# Nanobody edits against a bacterial YbaK domain-containing protein

The target is a bacterial YbaK/aminoacyl-tRNA synthetase-associated domain-containing protein, possibly just one domain of it.

Target sequence: MVAMLEVVTMKEIDAIFAVTDALGIHREKLVIPLGPATPGRVRRLPSGKLEITVDAARPIEEWVRELPGLITAAGGG

Starting nanobody: QVQLVESGGGVVQTGDSLMLSCTVSGHISRKAFLGWFRQTPRKQREFVAAINSRDGVEIYGNSVKGRFTVSRDNAKNMVYLRMNSLKPEDTAVYFCAVTTRPDPRFYREKSWSYWGQGTQVTVSS

Backbone model:
Amino acid sequence: MVAMLEVVTMKEIDAIFAVTDALGIHREKLVIPLGPATPGRVRRLPSGKLEITVDAARPIEEWVRELPGLITAAGGG
Amino acid sequence: QVQLVESGGGVVQTGDSLMLSCTVSGHISRKAFLGWFRQTPRKQREFVAAINSRDGVEIYGNSVKGRFTVSRDNAKNMVYLRMNSLKPEDTAVYFCAVTTRPDPRFYREKSWSYWGQGTQVTVSS
């Protein structure tokens, strides 16, 4: 079943925080667009902050398992 | 309780930048979000951006596409909205707001407790 997320809510944001807190990433370093995308992504902004765009097509509990890898890739390595 | 006063609105041209300011008076929870909404005639207020008072996470609405940046200065009790690459579609009254009770759909107008009077931004073609 493919249920597309239309707008990010606190459910998704809290799930992101659970991952980023565990990685020691301060929340002030995060920028979260309310508009999800397919695929979800992480990119480093010119400010040095991490933009985390939630995946539209996958359950948040599944997608956040990929977040540590996406964050590492955005940090250049 | 909490009073909010926006400033910095005005008339600008397509492609210009503008920075709005909001002075926050009174006591707010450190867990509060400070945010910006905008309203055109005959429409409900649209979420633009928010920043959390304590942790500083930034949340952005769909329509701004990375053109706007929310920020805060806790020492001055100010929240800001920098608007770049302005378009006529950005013409609206911009409201500063505070929510002290998190709601899963915080982007909805009804989730916000305190509001300013608004400041007009008009973008000419």

The target site combines a helical face (Met10, Lys11, Ile13, Phe17, Arg27, Glu28), strand residues (Leu30 to Pro33, Arg41, Lys49) and loops (Val7 to Thr9, Leu34, Gly35). Numbering is sequential along each chain, without an antibody scheme.

Every structure and every gain, loss or tie described here is computed, not measured. Each step edits the binder's parent sequence, meaning the best design so far.

## Gly56Arg, Phe106Val, Tyr107Leu

With Gly56Arg, Phe106Val and Tyr107Leu, the binder is expected to bind far less tightly. No reliable complex emerges. In the parent sequence, CDR3's Phe106 covers target Met10, Ile13 and Leu34, and Tyr107 covers target Val7 and Leu34. Shrinking both may expose this hydrophobic patch, while Arg56 brings positive charge near target Arg27.

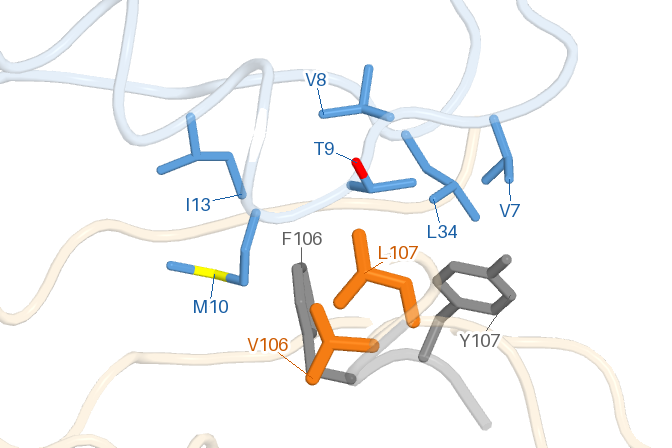
Tyr107Leu and Phe106Val near target Val7, Met10, Ile13 and Leu34, with old side chains gray, new ones orange and target residues blue. These views use one predicted model apiece and draw its polar contacts as dashes; the text counts only contacts that most of the models share.

## Gly56Asp, Glu58Asp, Ile59Val, Asp103Trp

The predicted grip of the Gly56Asp, Glu58Asp, Ile59Val and Asp103Trp variant loosens sharply. Its placement is uncertain. Binder Glu58 originally forms a salt bridge with target Lys49, and Ile59 rests on target Ile32 and Leu34. Shorter side chains may fall short of these partners, though the other edits could also contribute.

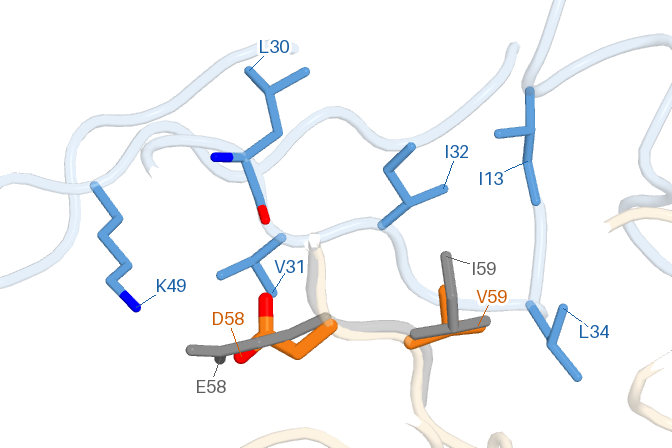
Glu58Asp and Ile59Val, laid onto the earlier pose, near target Val31, Ile32, Leu34 and Lys49.

## Asp55Asn, Ile59Pro, Phe106Tyr

The modelled consequence of Asp55Asn, Ile59Pro and Phe106Tyr is greatly weakened binding. The variant has no dependable pose. Asn55 lacks the charge that pairs with target Arg27. Pro59 may distort the stretch where binder Glu58 and Tyr60 make backbone hydrogen bonds to the target strand.

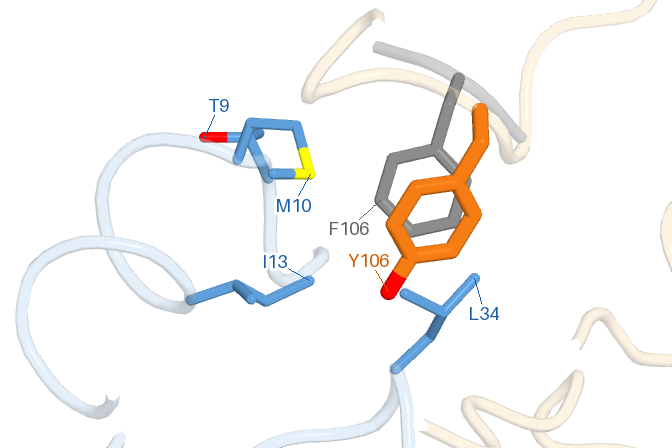
Phe106Tyr, laid onto the earlier pose, near target Thr9, Met10, Ile13 and Leu34.

## Asp103Ser, Glu109Ala

Adding Asp103Ser and Glu109Ala should make binding tighter. Binder position 103 only grazes target Met10 before and after, and position 109 stays clear of the target. An unfavorable approach between binder Arg54 and target Arg27 disappears, but the edited residues' own contacts do not explain the gain. Both edits enter the parent sequence.

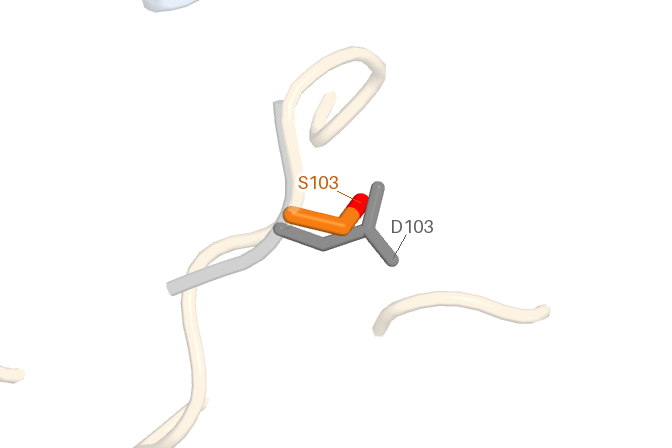
Asp103Ser, with no target residue close enough to be drawn.

## Asp55Tyr, Pro104Asn, Arg105Glu

Judged against the parent sequence, Asp55Tyr, Pro104Asn and Arg105Glu confer diminished predicted binding. Binder Tyr55 still lies against target Arg27 but loses the salt bridge. Asn104 adds hydrogen bonds to target Thr9 and the backbone of Met10 and Lys11, while Glu105 gives up a faint contact with Thr9. The lost charge pair plausibly outweighs the new bonds.

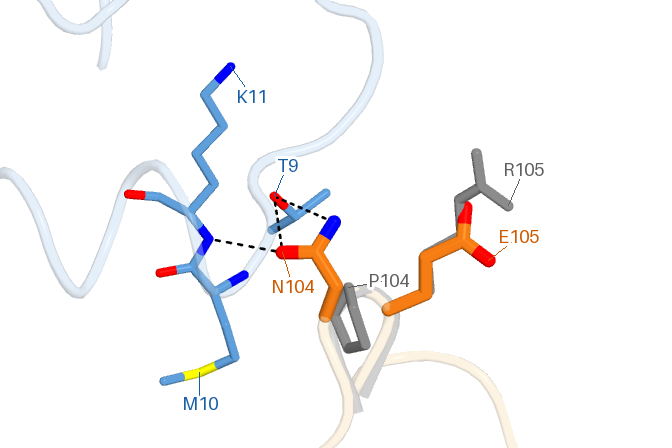
Pro104Asn and Arg105Glu near target Thr9, Met10 and Lys11.

## Gly56Tyr, Val57Met, Ile59Val

The Gly56Tyr, Val57Met and Ile59Val variant is predicted to perform worse against the target than the parent sequence. Binder Tyr56 settles against target Glu28, and Met57 extends valine's contacts with target Phe17, Leu30 and Ile32 to Ile13. Val59 keeps target Leu34 but no longer reaches Ile13. That loss, or reduced backbone freedom without Gly56, may account for the decline.

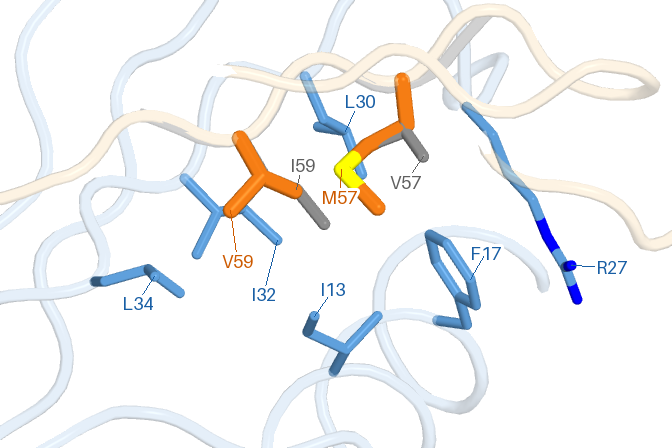
Val57Met and Ile59Val near target Ile13, Phe17, Leu30, Ile32 and Leu34.

## Phe33Pro, Asp55Ser, Gly56Pro, Tyr107Phe

With Phe33Pro, Asp55Ser, Gly56Pro and Tyr107Phe, the binder is expected to bind much less tightly. No trustworthy pose results. Ser55 cannot form the salt bridge to target Arg27, and the prolines may strain CDR1 and CDR2. Phe107 keeps the ring that lay on target Val7 and Leu34, but its own effect is unresolved.

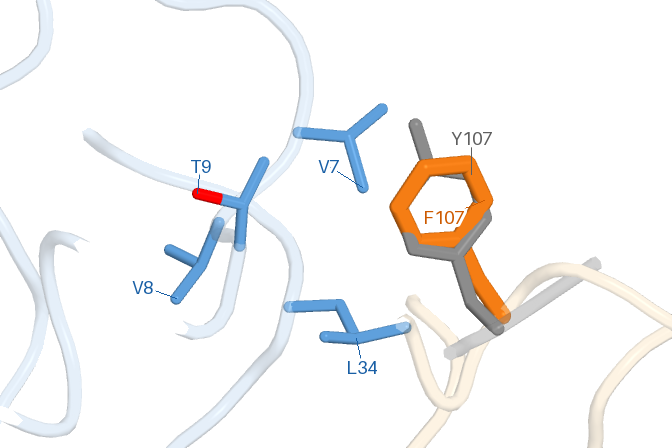
Tyr107Phe, laid onto the earlier pose, near target Val7, Val8, Thr9 and Leu34.

## Phe33Leu, Phe106Tyr

The modelled grip of the Phe33Leu and Phe106Tyr variant loosens. Binder Tyr106 retains the hydrophobic contacts, touches target Thr9 and hydrogen-bonds to the Val8 backbone. However, Leu33 loses a light contact with target Met10, and binder Ile59 leaves target Leu34. The new bond may come at the expense of nearby packing.

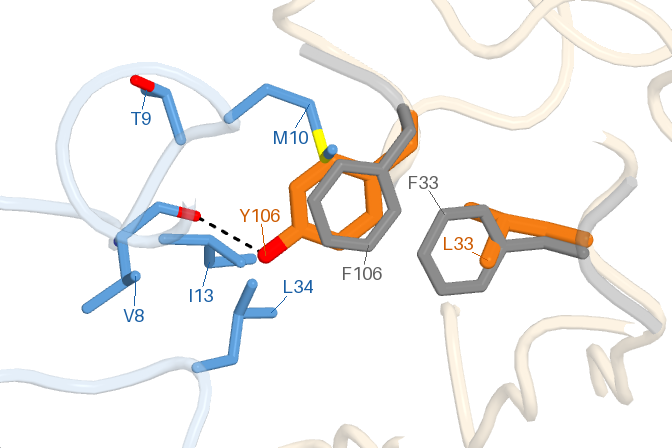
Phe106Tyr and Phe33Leu near target Val8, Thr9, Met10, Ile13 and Leu34.

## Val57Tyr, Glu58Asn, Pro104Thr, Phe106Arg

The computed consequence of Val57Tyr, Glu58Asn, Pro104Thr and Phe106Arg is severely weakened binding. The complex is too uncertain to assign contacts. Asn58 removes the charge facing target Lys49, and Arg106 puts a charge where phenylalanine covered target Met10, Ile13 and Leu34. Either could be costly, so Tyr57 and Thr104 cannot be judged.

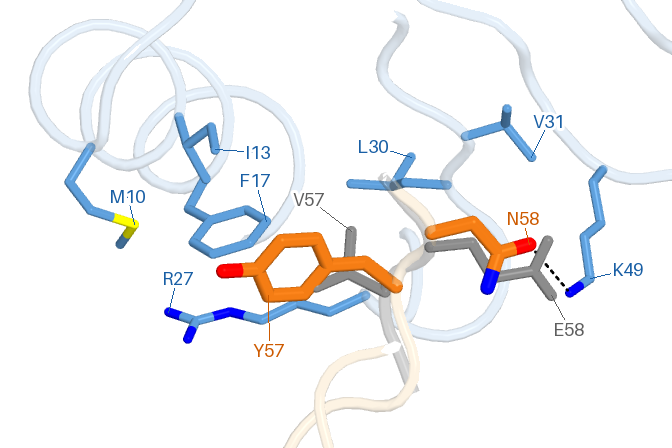
Val57Tyr and Glu58Asn near target Phe17, Leu30, Val31 and Lys49.

## Val57Trp, Pro102Leu, Pro104Asp

Adding Val57Trp, Pro102Leu and Pro104Asp should tighten binding. Binder Trp57 keeps target Phe17 and Leu30, gives up Ile32 and reaches Met10, Ile13 and Arg27. Its broad ring appears to suit this largely nonpolar helical face. Asp104 lies against target Thr9 and hydrogen-bonds to the Met10 backbone, replacing proline's backbone-to-backbone bond. Leu102 makes no lasting contact. Their contributions are not separated, and all three join the parent sequence.

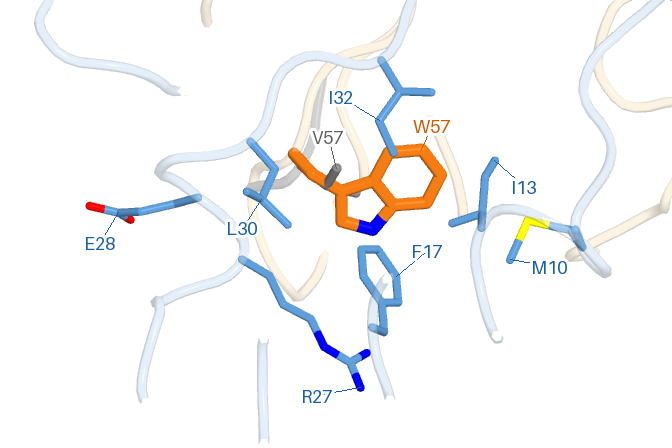
Val57Trp near target Met10, Ile13, Phe17, Arg27, Leu30 and Ile32.

## Arg54Ser, Trp57Val

Relative to the parent sequence, Arg54Ser and Trp57Val confer diminished predicted binding. Binder Val57 regains target Ile32 but loses Met10 and Ile13, although binder Ile59 picks up Ile13 and Asp104 gains hydrogen bonds. Neither residue at position 54 engages the target steadily, making the smaller side chain at 57 the likelier cause.

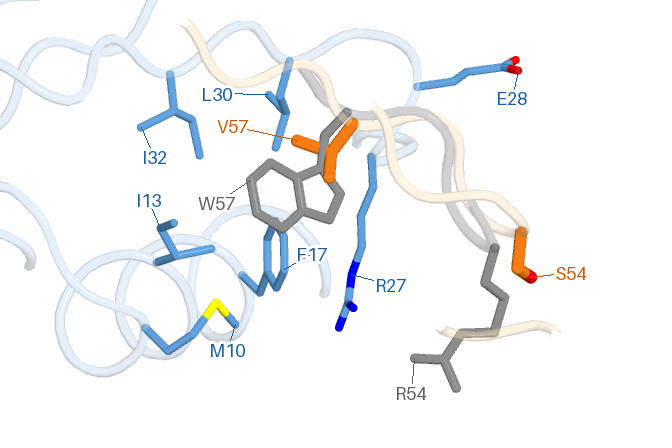
Trp57Val and Arg54Ser near target Met10, Ile13, Phe17, Arg27 and Ile32.

## Trp57Lys, Asp104His

Against the target, the Trp57Lys and Asp104His variant is predicted to perform far worse than the parent sequence. It finds no convincing pose. Lys57 would put positive charge on a hydrophobic surface beside target Arg27, and His104 removes the carboxylate near the target's Met10 backbone.

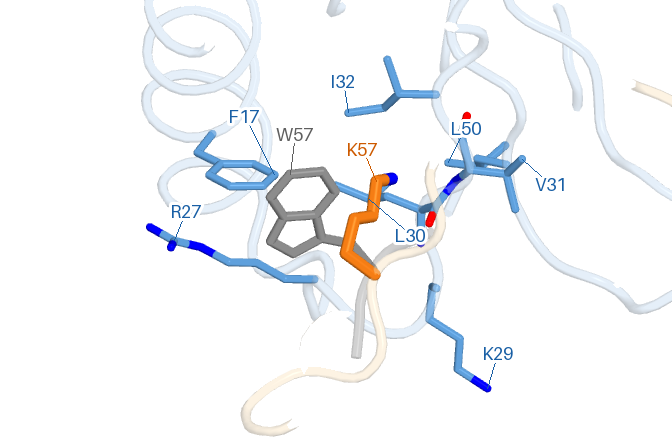
Trp57Lys, laid onto the earlier pose, near target Phe17, Arg27, Leu30 and Ile32.

## Gly56Ala, Trp57Ser

With Gly56Ala and Trp57Ser, the binder is expected to bind far more weakly. Its position on the target is unresolved. Small, polar serine probably cannot replace tryptophan's cover of target Met10, Ile13, Phe17 and Leu30. Ala56 may also restrict the CDR2 turn.

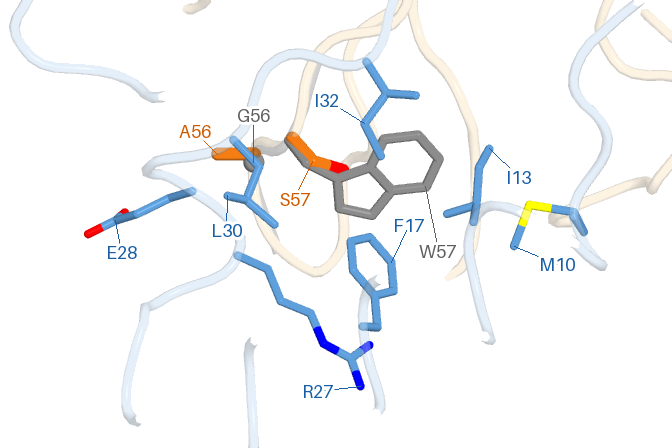
Trp57Ser and Gly56Ala near target Met10, Ile13, Phe17, Arg27 and Glu28.

## Ile28Thr, Ala32Ile, Thr99Ala, Phe106Val

The predicted grip of the Ile28Thr, Ala32Ile, Thr99Ala and Phe106Val variant tightens. Binder positions 28, 32 and 99 have no stable target contact before or after. Val106 keeps target Met10 but releases Thr9, Ile13 and Leu34, and binder Asn62 loses its hydrogen bond to target Gly35.

In exchange, binder Leu102 now rests on target Met10, and Asp104 adds hydrogen bonds to the backbone of target Met10 and Lys11. CDR3 may sit better against the start of this helix, although no single edit can be credited. Val106 also appeared in the first step, so its effect there may reflect the surrounding sequence. All four edits pass into the parent sequence.

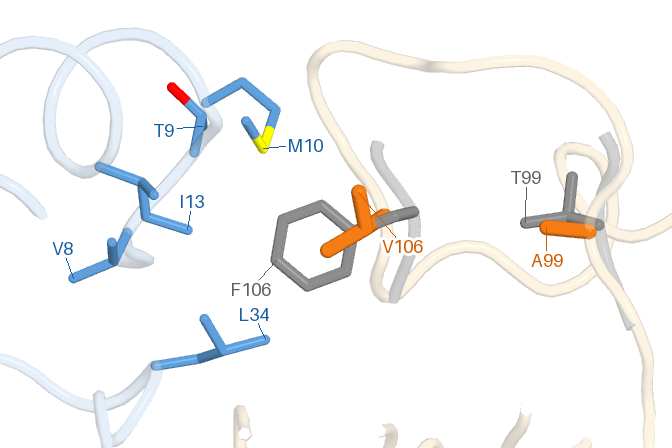
Phe106Val and Thr99Ala near target Thr9, Met10, Ile13 and Leu34.

## Leu102Val, Ser103Asp

The modelled consequence of Leu102Val and Ser103Asp is essentially preserved binding. Binder Val102 only brushes target Met10, where leucine packed, and position 103 remains marginal. Both positions appear tolerant, which cautions against crediting the earlier gain to Asp103Ser alone. The parent sequence is unchanged.

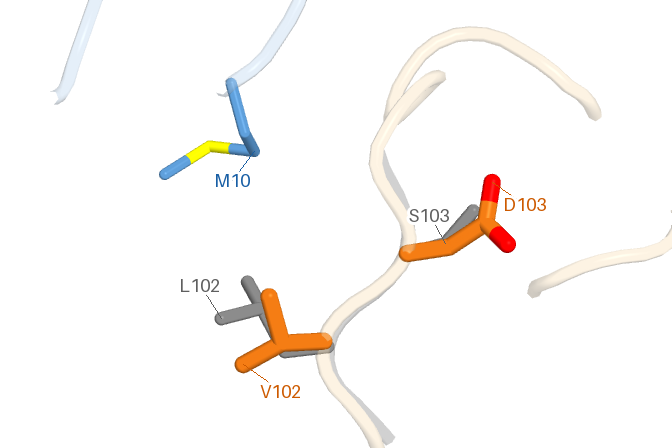
Leu102Val and Ser103Asp near target Met10.

## Trp57Val, Arg101Ser

Adding Trp57Val and Arg101Ser should make binding much weaker. Binder Val57 trades target Met10 and Ile13 for Leu30 and Ile32, while Ile59 picks up Ile13. Binder Leu102 also leaves Met10, and Asp104 loses hydrogen bonds to the target's Met10 and Lys11 backbone. Tryptophan may help hold CDR3 in place, though Arg101 could shape that loop without touching the target.

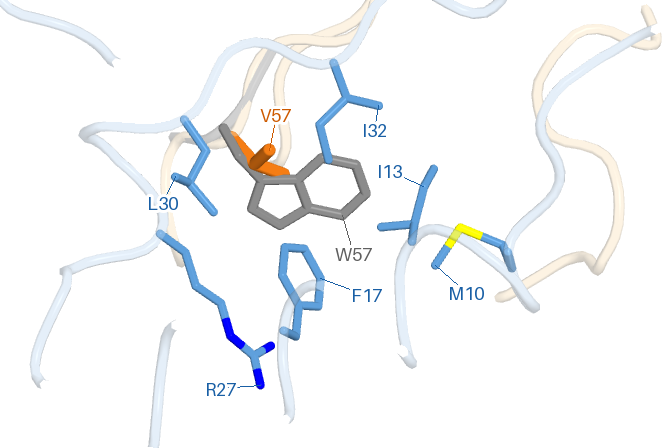
Trp57Val near target Met10, Ile13, Phe17, Leu30 and Ile32.

## The resulting design

The best design carries Ile28Thr, Ala32Ile, Val57Trp, Thr99Ala, Pro102Leu, Asp103Ser, Pro104Asp, Phe106Val and Glu109Ala. It is predicted to bind far better than the starting nanobody, with a confidently modelled interface.

Final sequence: QVQLVESGGGVVQTGDSLMLSCTVSGHTSRKIFLGWFRQTPRKQREFVAAINSRDGWEIYGNSVKGRFTVSRDNAKNMVYLRMNSLKPEDTAVYFCAVATRLSDRVYRAKSWSYWGQGTQVTVSS

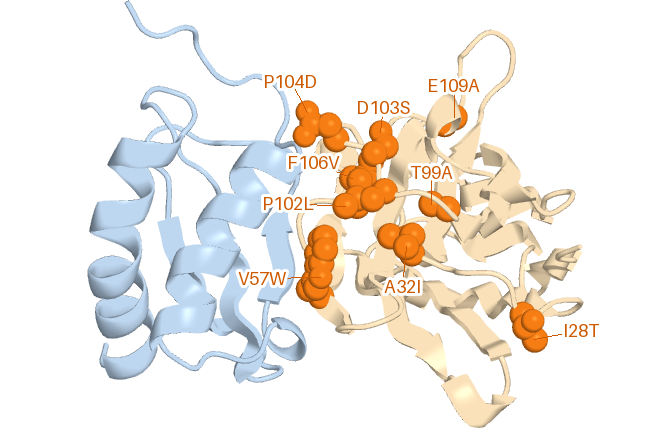
The whole final complex, with the target pale blue, the binder pale orange and side chains that differ from the start as orange spheres.

## What the target wants from a binder

The predictions favor a binder that pairs with the target strand, using the backbone of Glu58 and Tyr60 to hydrogen-bond to target Leu30, Ile32 and Leu34. Acidic side chains flank this pairing, with binder Asp55 meeting target Arg27 and Glu58 meeting target Lys49.

Hydrophobic cover is favored alongside them. Binder Trp57 spans target Met10, Ile13 and Phe17, while Phe47, Ile59 and Tyr107 surround target Leu34. In CDR3, nonpolar residues at 102 and 106 meet target Met10, and Asp104 bonds to the start of its helix.

The predictions disfavor small or charged residues at binder position 57, loss of either acidic anchor, and replacement of Gly56 or Ile59, although all were tested alongside other edits. Extra hydrogen bonds do not ensure a predicted gain when a salt bridge or hydrophobic packing is lost.